# Fitting a nanobody to a Rap1a domain

How can a binder cover exposed leucine, methionine and alanine without burying their polar neighbours unpaired? That is the problem posed by this patch of helices and loops on a Rap1a immunity protein domain-containing protein from Betaproteobacteria. All structures and binding effects here are computed, not measured.

Target: MPHIHRSHFTWNLLRAAAAALALGLACNAASAMTLREMRALEKSDKKQGENYINYFLVGAMEGALEAHNQAVRNGAKPSICLNGRRLEPHMARSLFDTELKRNVGVYEADMSVQLVIANALTTVYAC

Starting nanobody: QVQLVESGGGLVQAGGSLRLSCAASGFTSNSGLTHWYRQAPGKEREWVAAIIASIGYIHYADSVKGRFTISRDNAKNTVYLQMNSLKPEDTAVYYCNVVWSPDVYTVSQYWGQGTQVTVSS

Backbone model:
């Protein structure tokens, strides 16, 4: 049996496994930013870092709301009530900054930005 | 009066499991952000996991991700930390912390007394 065929099949499986692992790692890296990482970005690149963080906060706010809405569709009791209001993208930074200011000493550096804004939503728009 | 009482700590062999409980009294269920922290002798307190019970939002520190699971039983007003695949470096006093914020004007923070977890090699 040709060695080349066996090696080629094994090589394709290894490439598939490596691609799946890389995709999984990329997804995980894109889904989380700690407060430590956020503050480092602000310090190292004031303008560009701030723009990236603002964009990230919009995604975190919309993601938390979408996860909540999906849970409600699956039978969970609502805990975020917008009462017909729309969350505009620019509100994400305001919600985040207000939550940190209101809850000084609550959020550790290794906690995610997503956790902060998710908690802000449940407080500001409590049912 | 709000009280938090941790329980479930003890001595276990490396690779074992423990389930910690944080039972709360004096505030309504589904309000608040609950954290687990741990502190080993001579080290700073380390955040471990958090849950926002009202929306089921959960986050873990990297050092425990995949081994620990935080959950809540609303009927018992209790948050749990299931700790699997324990390592000697998980040895610490484990504390629960609740940040209760029923509105934007009210913030209260509560700590339990801690429960000792010792993982022998």
């Amino acid at each position: 049996m040709p060695h080349i065929h066996r090696s080629h099949f094994t090589w394709n499986l290894l490439r598939a496994a490596a691609a799946a692992l890389a995709l999984g790692l990329a997804c995980n890296a894109a889904s989380a930013m700690t407060l430590r990482e956020m503050r480092a970005l602000e310090k190292s690149d004031k303008k560009q870092g701030e723009n990236y963080i603002n964009y990230f906060l919009v995604g975190a706010m919309e993601g938390a709301l979408e996860a909540h809405n999906q849970a409600v569709r699956n039978g969970a009791k609502p805990s975020i009530c917008l009462n017909g209001r729309r969350l505009e993208p620019h509100m994400a930074r305001s919600l985040f900054d207000t939550e940190l200011k209101r809850n000084v000493g609550v959020y550790e550096a290794d906690m995610s930005v997503q956790l902060v804004i998710a908690n802000a939503l449940t407080t500001v728009y409590a049912c | 009066q709000v009280q938090l009482v941790e329980s479930g700590g003890g001595l276990v062999q490396a690779g074992g499991s423990l389930r910690l409980s944080c039972a709360a009294s004096g505030f309504t269920s589904n309000s608040g952000l609950t954290h687990w922290y741990r502190q080993a002798p001579g080290k700073e307190r380390e955040w471990v996991a958090a849950i926002i019970a009202s929306i089921g939002y959960i986050h873990y520190a990297d050092s425990v991700k995949g081994r620990f699971t935080i959950s809540r039983d609303n009927a018992k007003n209790t948050v749990y930390l299931q700790m699997n695949s324990l390592k000697p470096e998980d040895t610490a006093v484990y504390y629960c912390n609740v940040v209760w914020s029923p509105d934007v004007y009210t913030v209260s923070q509560y700590w339990g007394q801690g429960t000792q977890v010792t993982v022998s090699s």

Numbering is sequential along each chain, not by antibody convention. Each round mutates the template, the best nanobody so far; CDR1, CDR2 and CDR3 are its binding loops.

## Round 1: S54N

In CDR2, S54 makes a backbone hydrogen bond with target S79. What does asparagine do here?

Prediction: Modelled affinity falls, and the template stays. N54 rests against target S79 without the bond, a loss that may outweigh new packing elsewhere.

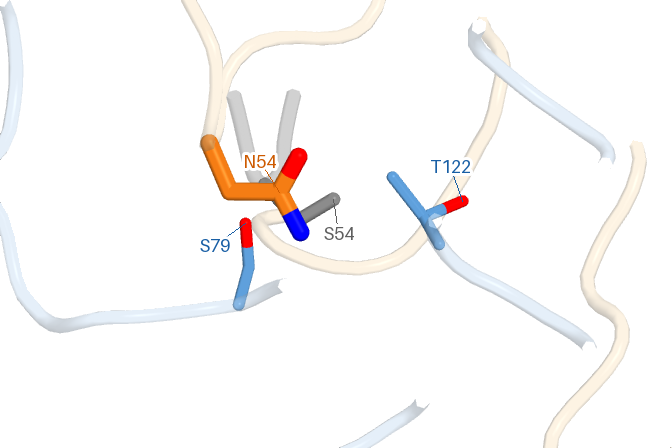
S54N beside target S79 and T122, with the old side chain gray, the new orange and target residues blue. These views use one predicted model apiece and draw its polar contacts as dashes; only those that persist from model to model count as bonds in the text.

## Round 2: I55V, S101G

CDR2's I55 lies against target H68, I80, A118 and T122, while CDR3's S101 hydrogen-bonds to target R102. Can both shrink?

Prediction: The pair is predicted to be severely damaging and is dropped. No reliable pose emerges; reduced packing or a floppier loop could be responsible.

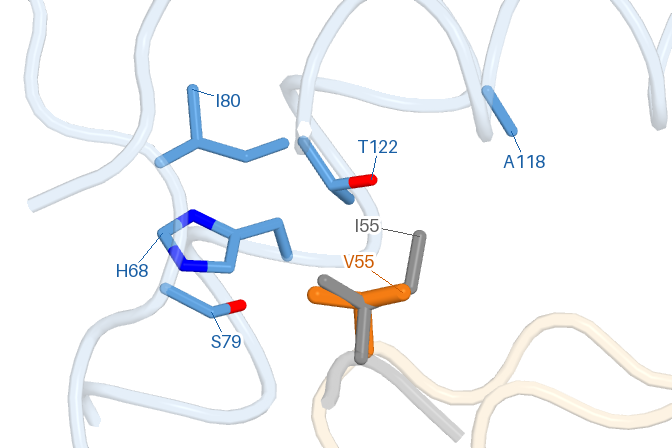
I55V overlaid on the earlier pose, near target H68, I80, A118 and T122.

## Round 3: L33W, I52V, Y57L, V104I

Target L115 is covered by binder L33, I52 and Y57, while binder V104 meets target T123 and V124. What follows from resizing these side chains?

Prediction: Expected affinity falls steeply, leaving the template unchanged. The binder cannot be placed confidently. Tryptophan may crowd the interface, but its effect is not isolated.

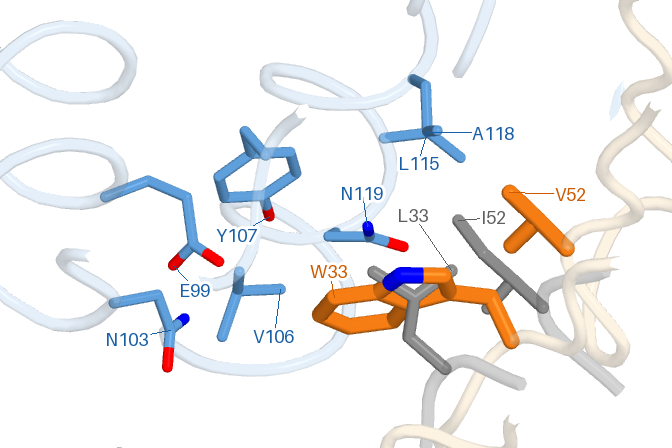
L33W and I52V near target Y107, L115, A118 and N119.

## Round 4: W100Y, V104A

In CDR3, W100 has no lasting target contact, whereas V104 covers target T123 and V124. Do smaller residues suit this loop?

Prediction: Computed affinity falls sharply, and neither is kept. With the pose uncertain, lost packing and altered loop shape both remain possible causes.

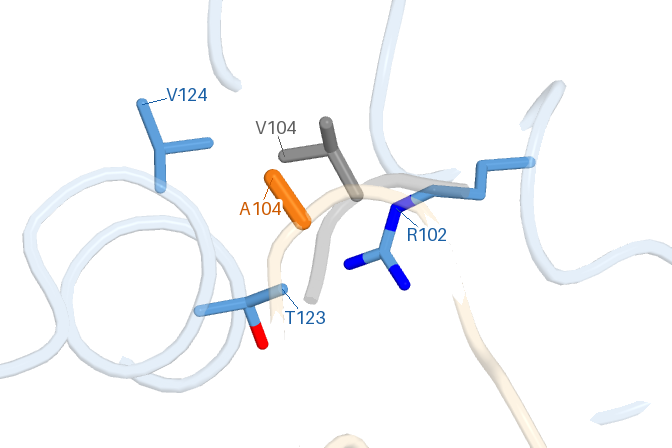
V104A near target R102, T123 and V124.

## Round 5: Y57S

CDR2's Y57 leans on target Q114 and L115. What happens without its ring?

Prediction: Serine is predicted to be advantageous and enters the template. S57 only grazes target A118, while binder H59 gains packing against target Q114 and L115. That rearrangement may compensate for contacts lost by binder L33 and Y37.

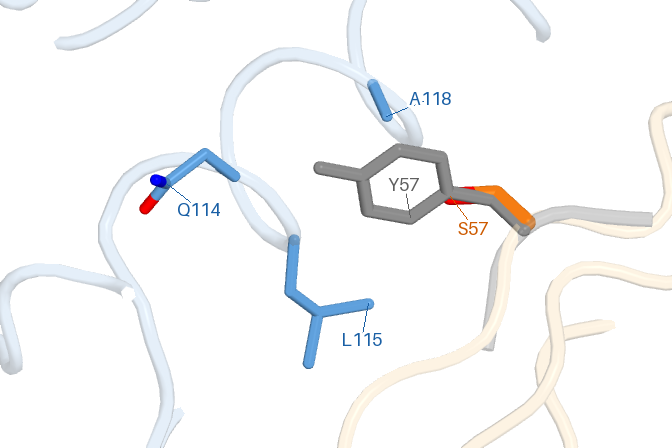
Y57S beside target Q114, L115 and A118.

## Round 6: I52T, D103S, V107H, Q109L

Binder I52 sits on the target helix at L115, A118, N119 and T122. CDR3's D103, V107 and Q109 merely brush the target. How does replacing all four fare?

Prediction: Modelled affinity falls far, and the set is discarded. There is no dependable pose, though threonine might cover the helix less well.

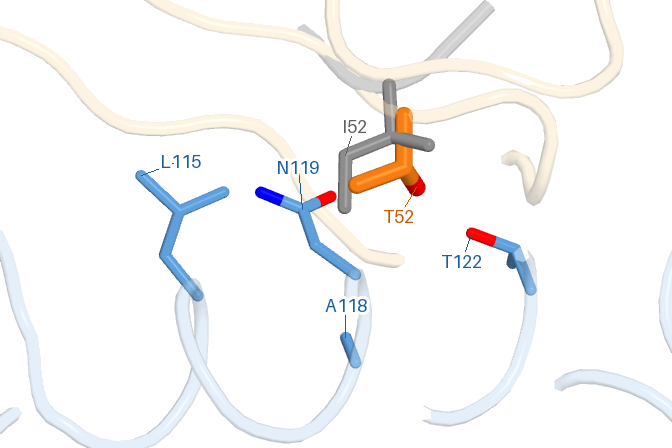
I52T near target L115, A118, N119 and T122.

## Round 7: V99L

CDR3's V99 contacts target V106. What difference does one more carbon make?

Prediction: This mutation alone is predicted to be severely damaging, so valine stays. No convincing complex forms, suggesting that leucine's length or branching fits poorly.

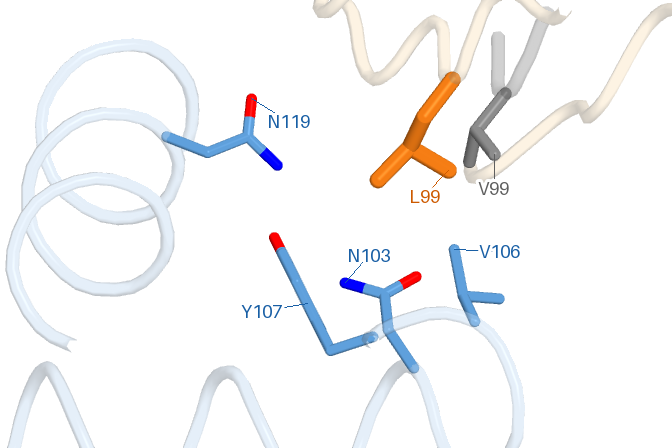
V99L near target N103, V106, Y107 and N119.

## Round 8: L33K, I55V

CDR1's L33 now touches target N119, and binder I55 meets target H68, I80 and T122. How do an added charge and a shorter branch combine?

Prediction: Expected affinity falls heavily, and the template stands. The pose is unresolved. Burying lysine could be costly, although I55V is also shared with round 2.

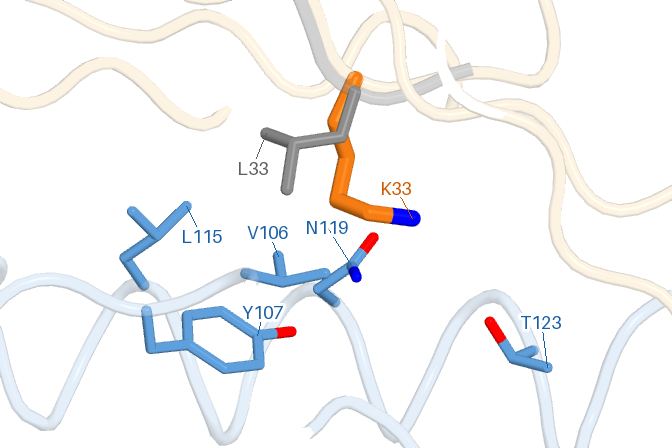
L33K overlaid on the earlier pose, near target Y107, L115 and N119.

## Round 9: H35L, I52Q, S101T, V107W

Binder H35 touches target M111, and binder I52 covers the helix around target A118. In CDR3, S101 bonds to target R102, and V107 skims target R102 and N103. What does this mixture do?

Prediction: It is predicted to be tolerated, with affinity about level, and is not adopted. L35 still meets target M111. Q52 hydrogen-bonds to target N119 and T122, T101 to target N119 and T123, and W107 to target N103. Lost contacts, including the bond to target S79, may cancel these gains.

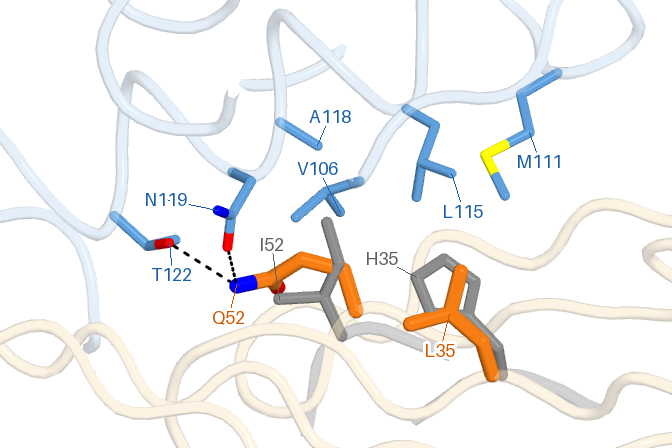
I52Q and H35L near target M111, A118, N119 and T122.

## Round 10: L33Y, H35M, I52N, V107Y

Binder L33 and I52 share target N119, binder H35 meets target M111, and binder V107 brushes target R102 and N103. Do tyrosines, methionine and asparagine suit these places?

Prediction: A large fall in computed affinity excludes the set. Without a trustworthy pose, crowding at binder position 33 is only a guess.

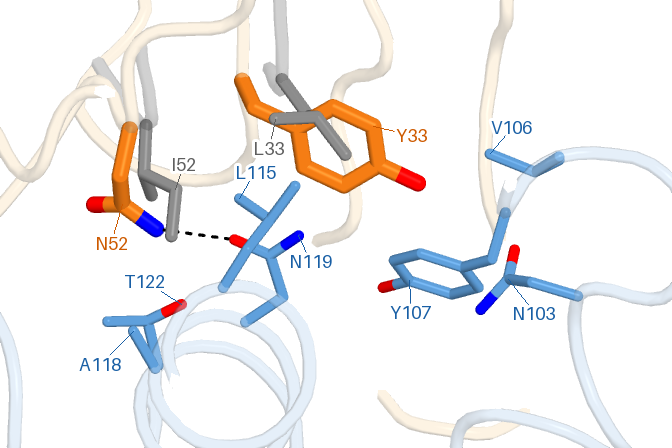
I52N and L33Y near target Y107, L115, A118 and N119.

## Round 11: D103T, V107T

In CDR3, D103 lightly touches target R102 and T123, as V107 does target R102 and N103. What if both become threonine?

Prediction: Predicted affinity rises, and both join the template. T103 remains peripheral, but T107 hydrogen-bonds to target R102 and N103. Adding a hydroxyl to a valine-like shape plausibly helps, though neither mutation is tested alone.

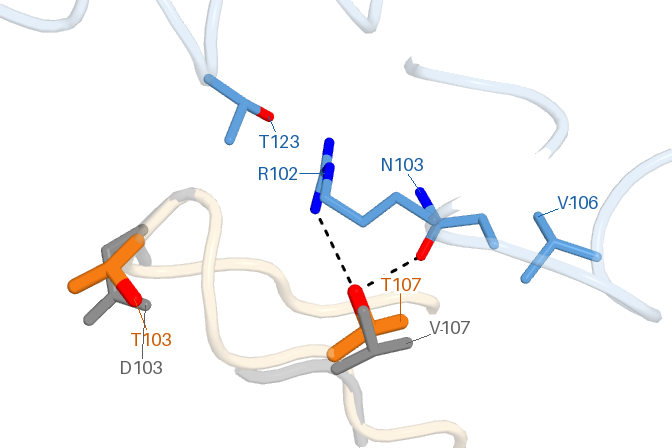
V107T and D103T near target R102, N103 and T123.

## Round 12: A50G, S57P, H59M, T107V

Binder A50 touches target L115, and binder S57 grazes target A118. Hydrogen bonds link binder H59 to target S112, and binder T107 to target R102 and N103. How does a less polar face perform?

Prediction: The combination is predicted to be very damaging and is set aside. No pose is credible; lost hydrogen bonds or a distorted CDR2 backbone could contribute.

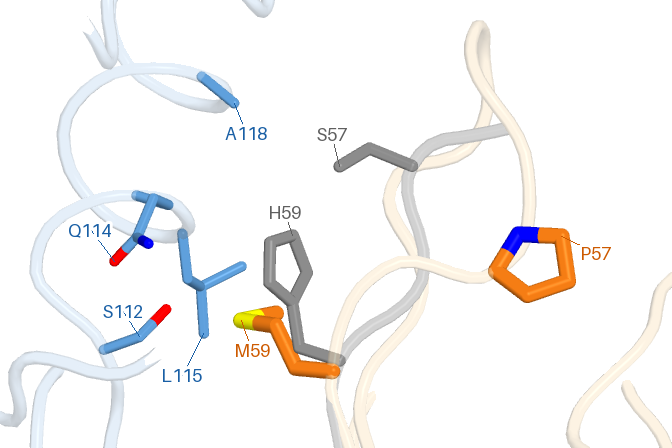
H59M and S57P overlaid on the earlier pose, near target S112, Q114, L115 and A118.

## Round 13: N30S, S57F, T103D, V104A

Binder N30 has no stable target contact, S57 and T103 make glancing ones, and V104 rests on target T123 and V124. What comes of shifting bulk from CDR3 to CDR2?

Prediction: Modelled affinity falls greatly, so the template holds. F57 packs against target Q114, L115 and A118, but binder H59 loses its packing there, and A104 scarcely reaches the target. These losses may outweigh the ring's contribution.

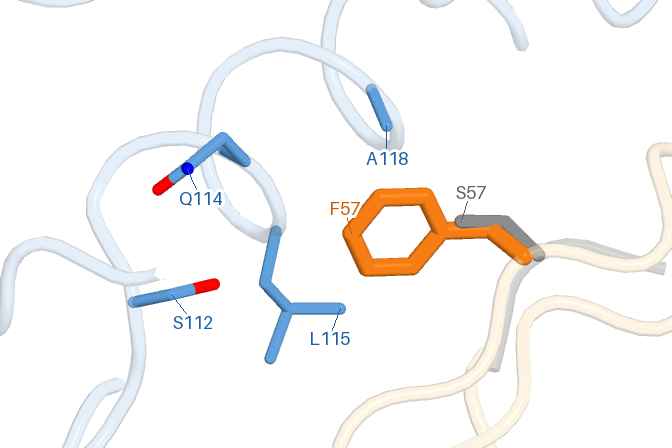
S57F near target Q114, L115 and A118.

## Round 14: S108T, Q109D

CDR3's S108 lacks a steady target partner, and Q109 just reaches target G105 and V106. Do such marginal positions matter?

Prediction: Computed affinity falls sharply, and both mutations are dropped. The pose becomes unreliable, which these sparse contacts do not explain.

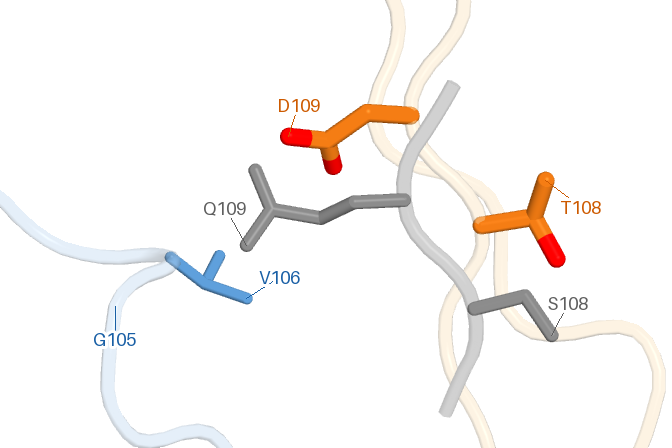
Q109D and S108T near target G105 and V106.

## Round 15: H35I, I52V, H59L

Binder H35 meets target M111, and binder I52 covers target L115, A118 and N119. Binder H59 bonds to target S112 and touches target Q114 and L115. How do aliphatic replacements fare?

Prediction: The trio is predicted to be advantageous and is carried forward. I35 and L59 both contact target M111, L59 also meets target S112, and V52 retains target A118 and N119. Nonpolar neighbours probably suit the methionine, though no single mutation can be credited.

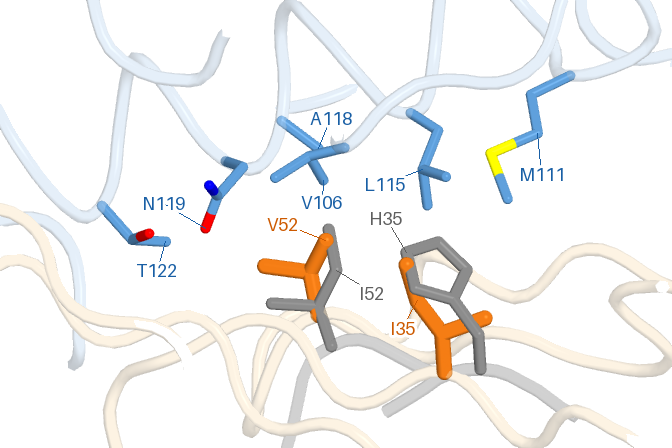
I52V and H35I near target M111, L115, A118 and N119.

## Round 16: S57Y, I58L, T107S, S108E

Binder S57 skims target L115 and A118, while binder T107 touches target R102 and bonds to target N103. Binder I58 and S108 have no persistent target contacts. What happens when tyrosine returns in this company?

Prediction: Expected affinity rises, giving a new template. Y57 hydrogen-bonds to target S112 and covers target Q114, L115 and A118. S107 keeps threonine's contacts, while binder L58 and E108 make no steady ones. Given round 5, tyrosine's value may depend on neighbours such as binder L59, or the other mutations may supply the gain.

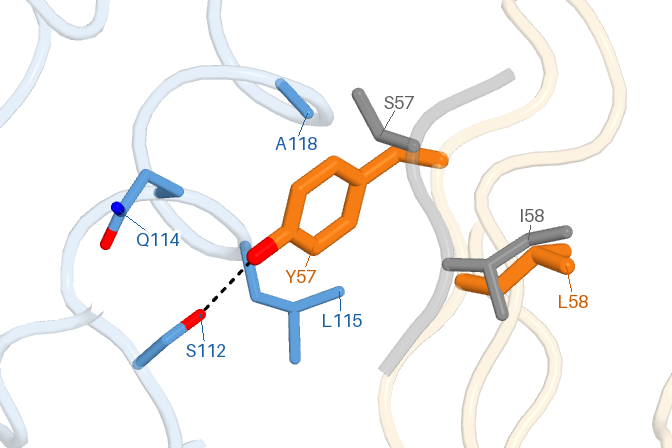
S57Y and I58L near target S112, Q114, L115 and A118.

## The resulting nanobody

Round 16 gives the best design, with a confidently modelled interface and predicted affinity far above the start. It carries H35I, I52V, I58L, H59L, D103T, V107S and S108E.

Final sequence: QVQLVESGGGLVQAGGSLRLSCAASGFTSNSGLTIWYRQAPGKEREWVAAIVASIGYLLYADSVKGRFTISRDNAKNTVYLQMNSLKPEDTAVYYCNVVWSPTVYTSEQYWGQGTQVTVSS

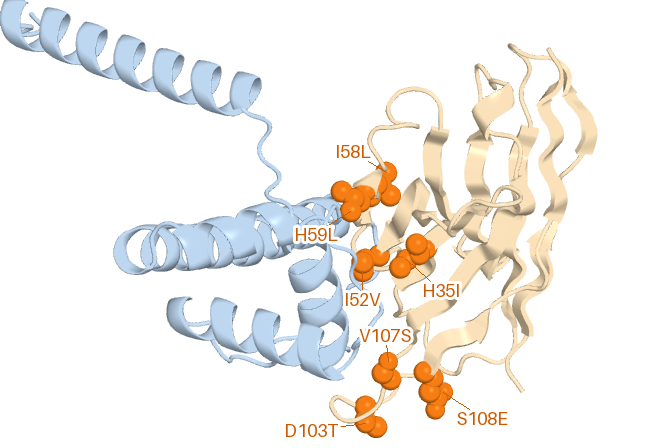
The final complex, with the target pale blue, the binder pale orange and side chains that differ from the start as orange spheres.

## What this target wants

The predictions favor a nonpolar centre: binder I35, W47 and L59 around target M111, with binder L33, A50, V52 and I55 along the target helix from L115 to T122. In that setting, binder Y57 offers both a ring for packing and a hydrogen bond.

Around this centre they favor polar partners: binder S54 for target S79, framework W47 for target D110, and a small hydroxyl side chain at binder position 107 for target N103. CDR3's valines at 99 and 104 supply compact packing.

The clearest mutations to avoid are V99L and S54N, each predicted to be damaging alone. Bulky or charged residues at binder position 33, a shorter side chain at 55 and replacements at 104 also look risky, although they appear only in combinations.